# Reading the interface between a minibinder and YabP

The target is sporulation protein YabP from Bacillales: MVEPNKAKHQELHLLNRKLLDITGVLNVESFDSEEFLLQTELGAMTIRGHNLHIKNLNLEQGLVSIEGTVNSLSYLDPGSNSSSKGLLGKLFR

The starting design is an 82-residue minibinder: SNLSKRERERRKRELKKIIKPLLRLFQPIKKIVEALERLARAVPEGSGIWRAAKATIAILTGILSPINAEILPLMQEVNALD

In silico complex, binder last:
């Protein structure tokens, strides 16, 4: 019925700056109340805020729900449209 | 209270020592499942290899769900100590 997933897919849904649902999550690298570091299908991602805590986790489906006050979300992947060299080059200059 | 700060940090470290290995199991196992799914597509359906691949996929998938269920409350306990 549904075609095999051949393309990477990720959605971010932020409700009221307090509830963040993320798909395409491969792993949680680190977490605390101020920051989550996620490995995702589209690259590494940081979520920063206050009183952040895990609300739901389903790594089989690649789903993470985080509750708290969200300040920022940032991709840290080397492929910010150009290539992996962009981010790593700036870090190692 | 002041006495709980040191103990909270110790408990968080202990919990993360349990959580990290469990988190690290997911990607290797999911990659093995993906490889077995590719193998099953490359051989005749119902063959011995096909059946072994499908059985192994079922076992590995059955392992991942309880591990995920174990990780979540542990992570929530770490968050509660923050």
């Amino acid at each position: 019925m549904v075609e095999p997933n051949k393309a990477k897919h990720q959605e971010l849904h932020l409700l009221n700056r307090k509830l963040l649902d993320i798909t395409g999550v491969l792993n949680v690298e680190s977490f605390d109340s101020e920051e989550f570091l996620l490995q995702t299908e589209l690259g590494a991602m940081t979520i920063r805020g206050h009183n952040l805590h895990i609300k739901n986790l389903n790594l089989e489906q690649g789903l993470v729900s985080i509750e708290g006050t969200v300040n920022s979300l940032s991709y840290l992947d080397p492929g910010s449209n150009s290539s992996s060299k962009g981010l790593l080059g700036k870090l190692f200059r | 209270s002041n006495l709980s700060k040191r103990e909270r940090e110790r408990r968080k470290r202990e919990l993360k020592k349990i959580i990290k290995p469990l988190l690290r199991l997911f990607q290797p196992i999911k990659k093995i499942v993906e490889a077995l799914e590719r193998l099953a597509r490359a051989v005749p359906e119902g063959s011995g290899i096909w059946r072994a691949a499908k059985a192994t996929i079922a076992i590995l998938t059955g392992i991942l769900s309880p591990i995920n269920a174990e990780i979540l409350p542990l992570m929530q306990e770490v968050n509660a100590l923050d």

The site consists of strands and adjoining loops, spanning target residues L26 to F36 and L52 to E60. It offers hydrophobic side chains, notably target F31, I54, L57 and L59, and backbone groups available for hydrogen bonds. The binder's second helix makes most of the contacts, supported by the first.

All structures and outcomes here are computed rather than measured, and real binding may differ. Each variant is compared with its parent, the best design so far. Residues belong to the binder unless identified as the target's.

## K54→E, P66→A and N79→Q

Is this variant predicted to bind more strongly than the starting design, or more weakly? More strongly, and it becomes the parent.

Near the end of helix 2, N79 rests against target H53 and hydrogen-bonds to the backbone of target I54. The longer Q79 keeps both contacts, adds bonds to the backbone of target F31 and L52, and packs against target F31. Extra reach may help, but the other two mutations, though without steady target contacts, could also contribute.

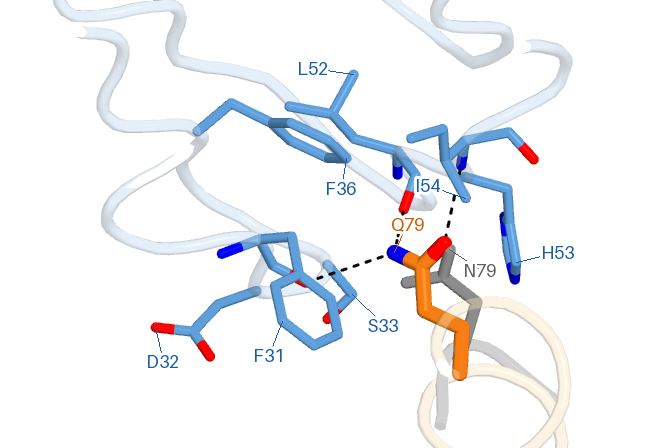
N79→Q, with the old side chain gray, the new one orange, and target residues including F31, L52 and I54 blue. The close-ups each come from a single predicted structure, whose polar contacts are dashed; a bond that most other predictions lack is treated as absent in the text.

## I19→M, L23→V and F26→W

Are these helix 1 mutations deleterious to predicted binding? Yes, severely.

The shorter V23 gives up packing against target V28, while its backbone bonds to target N27. M19 still meets target F31, and W26 spans target L59 and E60. N68 also stops packing against target L57, so the bigger ring may not make up for a poorer fit elsewhere.

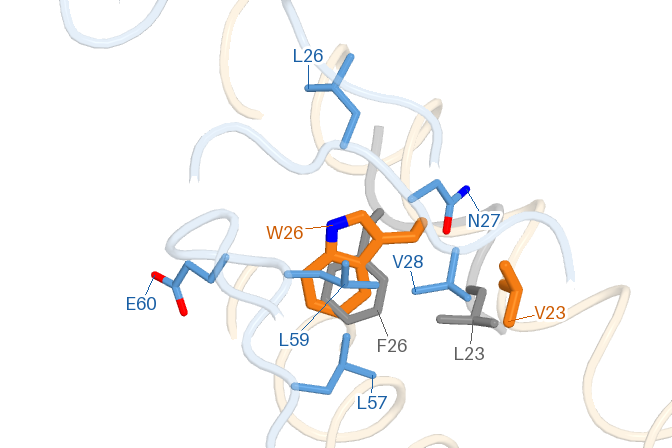
F26→W and L23→V with target N27, V28, L59 and E60.

## F26→Y, A42→E and D82→N

Does predicted binding rise after these mutations? No, it falls.

Y26 keeps the contact with target L59, and positions 42 and 82 have little or no contact either way. The cost may be indirect, since K30 loses its hydrogen bonds to the backbone of target L59 and E60.

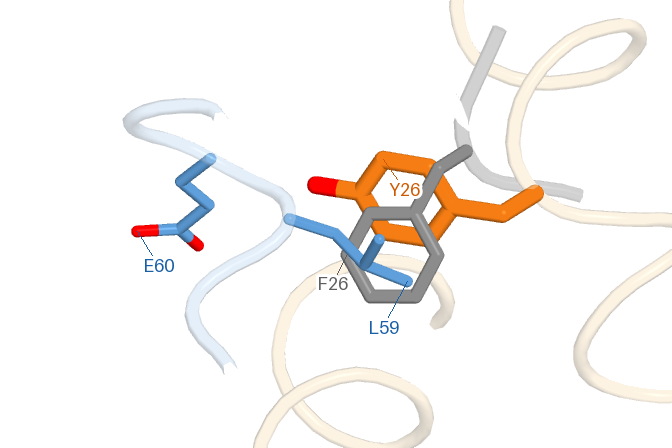
F26→Y beside target L59 and E60.

## R11→I, L15→I and P28→E

Should we expect a stronger binder than the parent, or a weaker one? A stronger one, by prediction, and these mutations are carried forward.

None of these helix 1 positions steadily touches the target, before or after. Elsewhere, F26 and S65 gain contacts with target E60 and N68 with target N58, while Q27 and K30 give up contacts. Replacing proline may regularize the helix, but the contacts do not establish a cause.

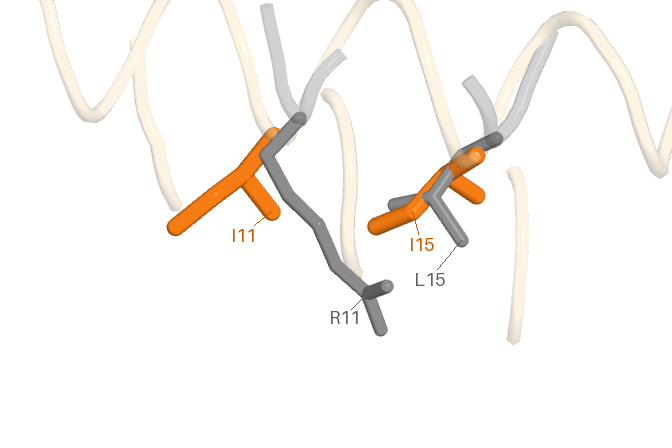
R11→I and L15→I, with no target residue near enough to draw.

## F26→Y, E34→Q and R51→Q

Do these mutations harm modelled binding? No, they are about neutral, and the parent stays.

Y26 remains against target L59 and trades packing on target E60 for a hydrogen bond to its backbone, plausibly an even exchange. Positions 34 and 51 make no lasting contact with the target.

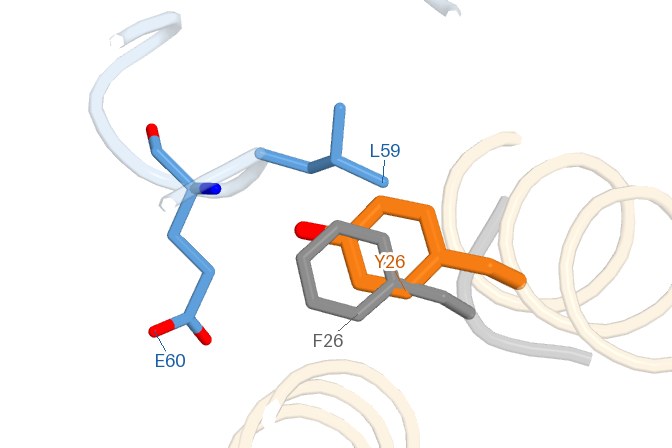
F26→Y with target L59 and E60.

## K16→Q, F26→K and S65→A

Does computed binding improve with this set? No, it drops sharply.

The variant cannot be placed reliably on the target, so its contacts are unknown. In the parent, K16 lies against target F31, F26 covers target L59 and E60, and S65 hydrogen-bonds to target E60. Removing both ring and hydroxyl may loosen the hold on that loop.

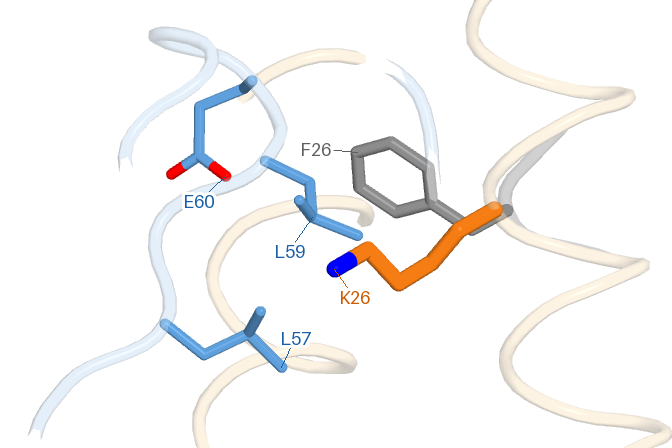
F26→K with target L57, L59 and E60.

## I19→M, F26→L and D82→E

Which better describes this variant, stronger or weaker than the parent? Weaker, in the prediction.

L26 reaches target L59 but no longer target E60, while M19 stays on target F31. At the binder's tip, E82 gains hydrogen bonds to target S33, yet Q76 loses its bond to the backbone of target I54. The peripheral gains apparently fail to cover the losses.

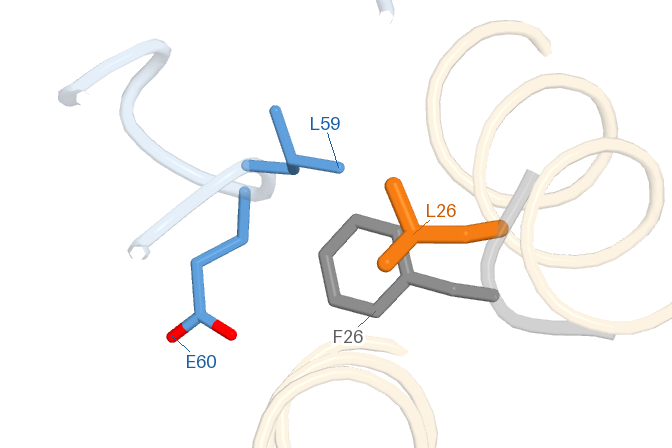
F26→L beside target L59 and E60.

## K16→F, F26→M and D82→Y

Is this combination deleterious to predicted binding? Yes, markedly.

Where K16 touches only target F31, F16 spreads across target E29, S30 and F31. Y82 meets target D32, and M26 keeps the old ring's partners. However, the binder shifts, separating I19 from target F31 and I71 from target L57. The new aromatic contacts may come at the expense of established packing.

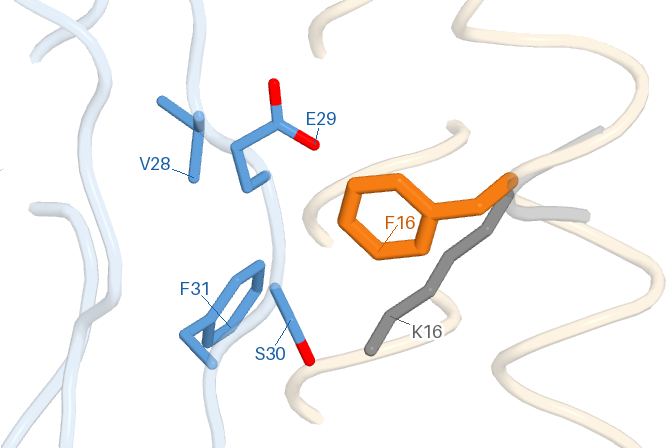
K16→F near target E29, S30 and F31, with the old binder laid onto the new pose.

## I19→A, N68→I and L72→M

Does predicted affinity rise here? No, it falls steeply.

The amide of N68, on helix 2, hydrogen-bonds to the backbone of target L57 and L59, which an isoleucine side chain cannot do. M72 loses leucine's packing against target I54 and L57, and A19 scarcely reaches target F31. Any of these losses could matter.

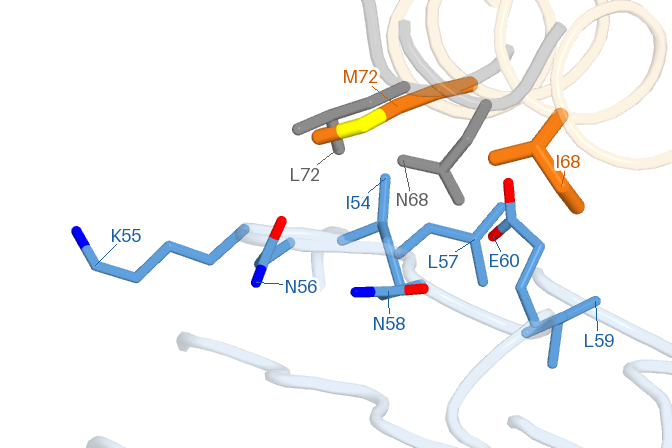
L72→M and N68→I along target I54 to E60.

## N68→H, M75→W and Q76→Y

Is the expected binding stronger or weaker than the parent's? Far weaker.

No dependable bound arrangement emerges. In the parent, M75 nestles among target V28, F31, I54 and L57, while N68 and Q76 bond to target backbone. Rigid rings probably crowd this closely fitted face of helix 2.

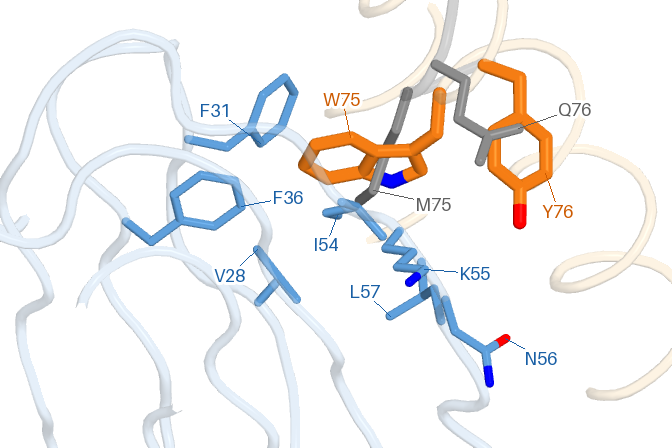
M75→W and Q76→Y with target V28, F31, I54 and L57.

## L23→V, N68→Q and Q79→M

Are these mutations detrimental to computed binding? Yes, strongly.

M79 packs widely, including against target F36 and L52, but forfeits glutamine's hydrogen bonds. Q68, one carbon longer than asparagine, keeps the backbone bond to target L59 and misses that to target L57. Position 23 stays marginal. Well-placed hydrogen bonds seem worth more here than broader packing.

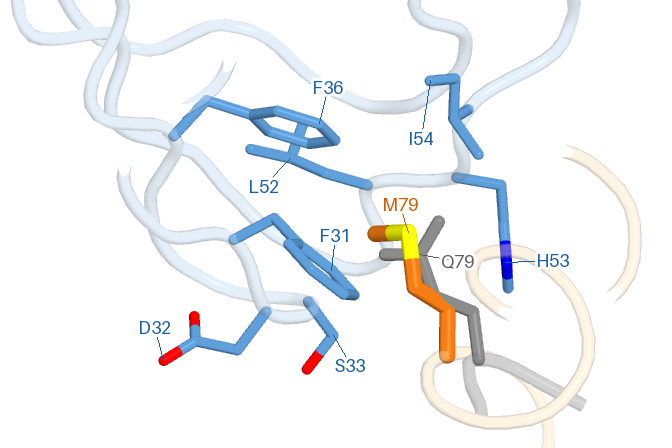
Q79→M among target F31, F36, L52, H53 and I54.

## I19→F, N68→W and D82→S

Does modelled binding increase after these mutations? No, it decreases greatly.

The variant has no trustworthy placement. Tryptophan likely cannot reproduce the bonds from the small N68 amide to target L57 and L59, though enlarging I19 beside target F31 may also hurt. The parent's D82 only grazes the target.

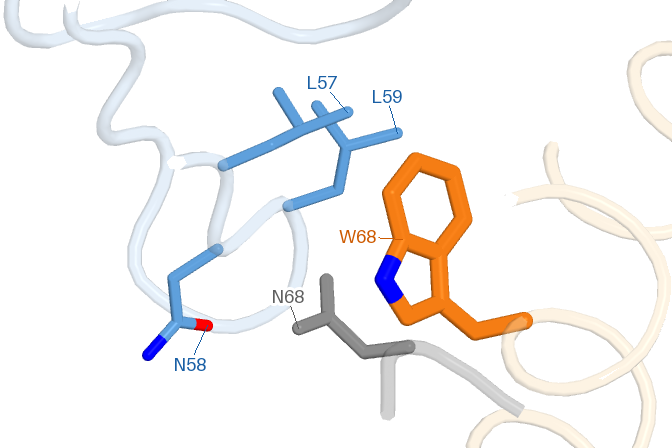
N68→W beside target L57, N58 and L59.

## L23→F, I71→V and Q76→A

Does this make a stronger predicted binder, or a weaker one? A much weaker one.

F23 packs against target N27, V28 and L59, which leucine only brushes, and V71 still meets target L57. But A76 cannot make glutamine's bond to the backbone of target I54, and M75 loses touch with target L57. Added bulk on helix 1 may also disturb how helix 2 sits.

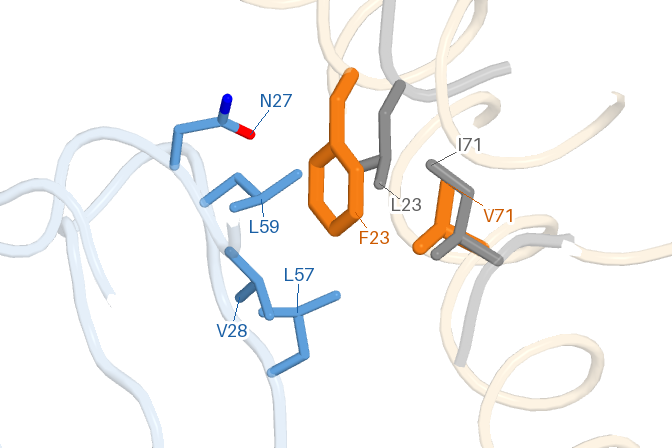
L23→F and I71→V with target N27, V28, L57 and L59.

## L64→K, M75→L and V78→I

Do these helix 2 mutations damage predicted binding? Yes, badly.

K64 turns a packing contact with target E60 into a salt bridge, but S65 loses its bond to that residue. L75 keeps target F31 and I54 while missing target V28 and L57, and I78 stays on target F31. Methionine's longer, flexible chain may span this patch better than branched leucine.

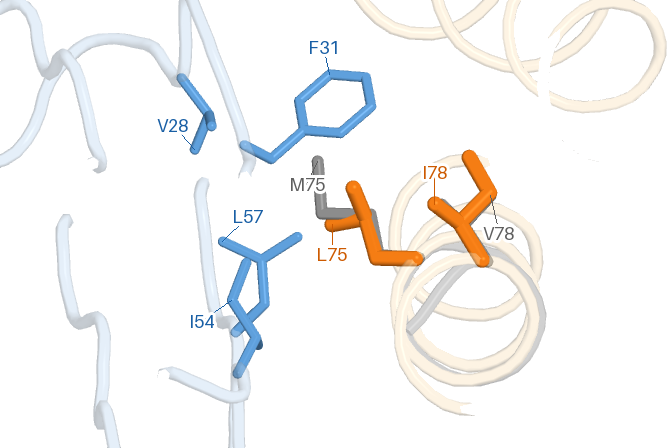
M75→L and V78→I with target V28, F31, I54 and L57.

## F26→Y, E45→G and Q79→N

Does expected binding rise with these mutations? No, it stays roughly flat, and the parent is retained.

Y26 again bonds to the backbone of target E60, and loop position 45 has no steady contact. N79 keeps target H53 and I54 but gives up target F31 and L52. Either amide may therefore serve at 79, unless the accompanying mutations mask a cost.

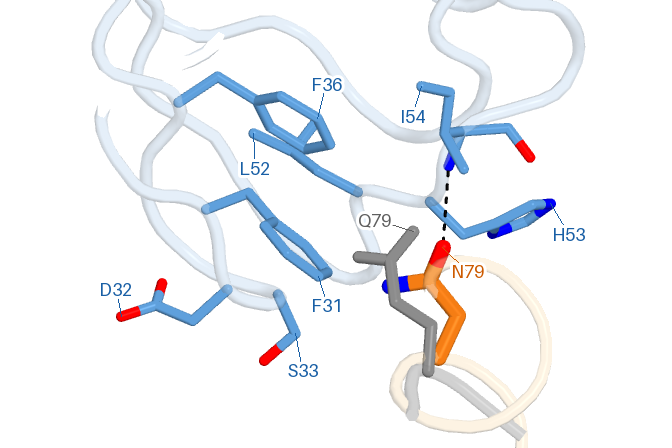
Q79→N with target F31, L52, H53 and I54.

## F26→S, V78→A and Q79→I

Is this variant stronger or weaker than the parent? It is predicted to be weaker.

Small S26 hardly reaches target L59, though A78 still touches target F31. I79 packs against target F31, D32, S33 and F36 but cannot bond to the backbone of target L52 and I54. Losing the ring and the amide may both contribute.

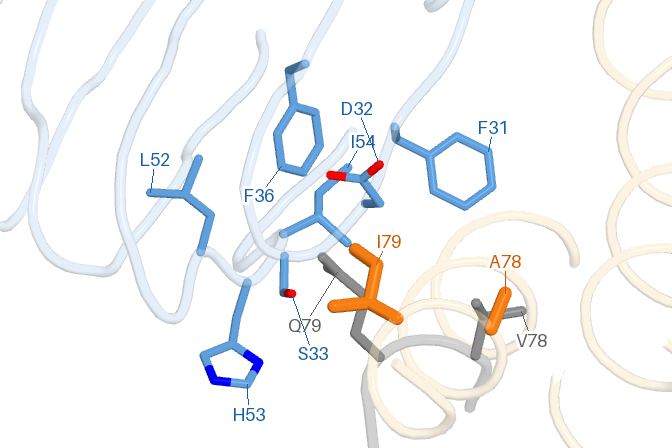
Q79→I and V78→A with target F31, D32, S33 and F36.

## K16→N, I71→A and L72→R

Is this set deleterious to modelled binding? Yes, very much so.

The prediction settles on no reliable complex. In the parent, K16 meets target F31, I71 meets target L57, and L72 lies across target I54, N56 and L57. Shrinking one hydrophobic side chain and charging its neighbour plausibly spoils the packing of helix 2.

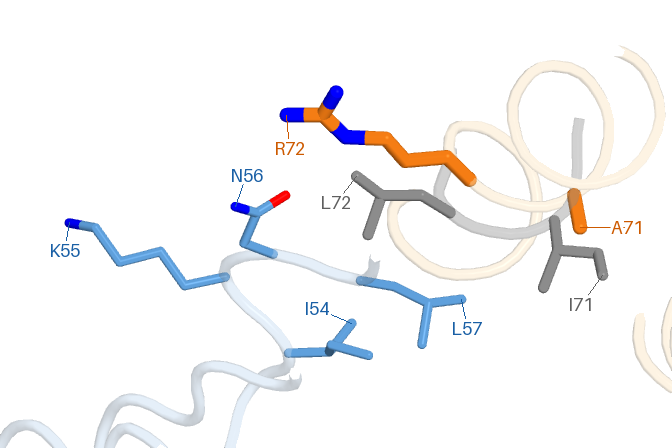
L72→R and I71→A near target I54, N56 and L57, with the variant laid onto the parent's pose.

## L23→F, L72→Y and Q79→K

Does predicted binding go up after these mutations? No, it goes far down.

With no credible placement, only the parent's contacts offer clues. Tyrosine may be too large for leucine's place against target I54 and L57. Lysine at 79 can donate hydrogen bonds but, unlike glutamine, cannot accept them. The part played by F23 is unclear.

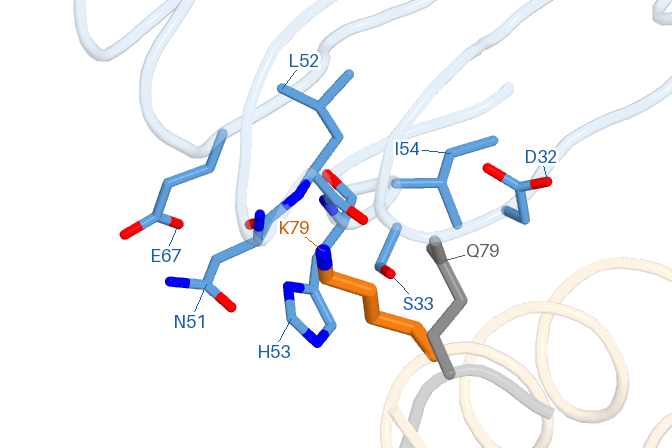
Q79→K near target L52, H53 and I54, with the variant laid onto the parent's pose.

## I19→A, T61→S and M75→Q

Which fits this variant, stronger or weaker computed binding? Far weaker.

Its position on the target is uncertain. Q75 brings a polar amide to methionine's hydrophobic patch, and A19 shortens a side chain that covers target F31, so both are plausible liabilities. The parent's T61 only skims target E60.

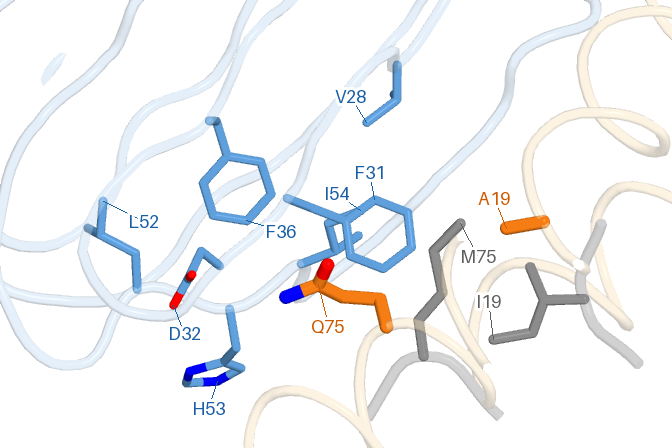
M75→Q and I19→A with target V28, F31 and I54.

## The best design and what YabP asks of a binder

The best design by prediction is: SNLSKRERERIKREIKKIIKPLLRLFQEIKKIVEALERLARAVPEGSGIWRAAEATIAILTGILSAINAEILPLMQEVQALD

It combines K54→E, P66→A and N79→Q with R11→I, L15→I and P28→E. Its interface is modelled with confidence, and it is expected to bind better than the start.

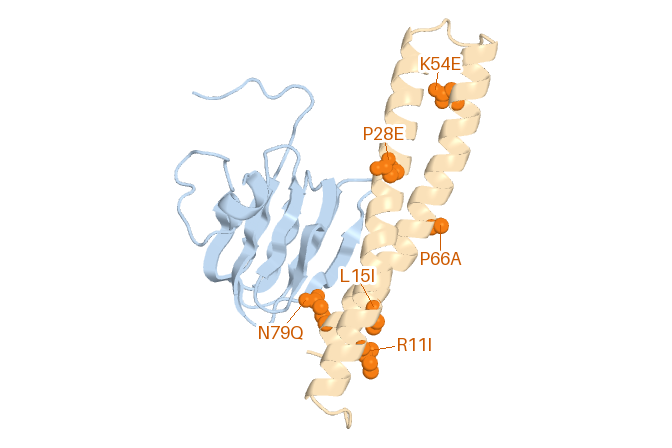
The whole complex, with the target pale blue, the binder pale orange, and side chains that differ from the start as orange spheres.

Because the mutations come in groups, preferences at single positions are inferences. The predictions favor a helix that presents amides to the target's backbone: N68 to target L57 and L59, Q76 to target I54, and glutamine or asparagine at 79 to target I54, with glutamine also reaching target L52.

Between these, they favor fitted hydrophobic side chains: I71 and L72 against target L57, and M75 spanning target V28, F31, I54 and L57. I19 and V78 help cover target F31. Phenylalanine or possibly tyrosine at 26 suits target L59, with S65 hydrogen-bonding to target E60 alongside.

They disfavor variants that replace the amides with nonpolar groups, put rings at 68, 72 or 75, or bring charge or polarity into the hydrophobic patch. Extra contacts at the binder's tip do not appear to repay losses along this central face.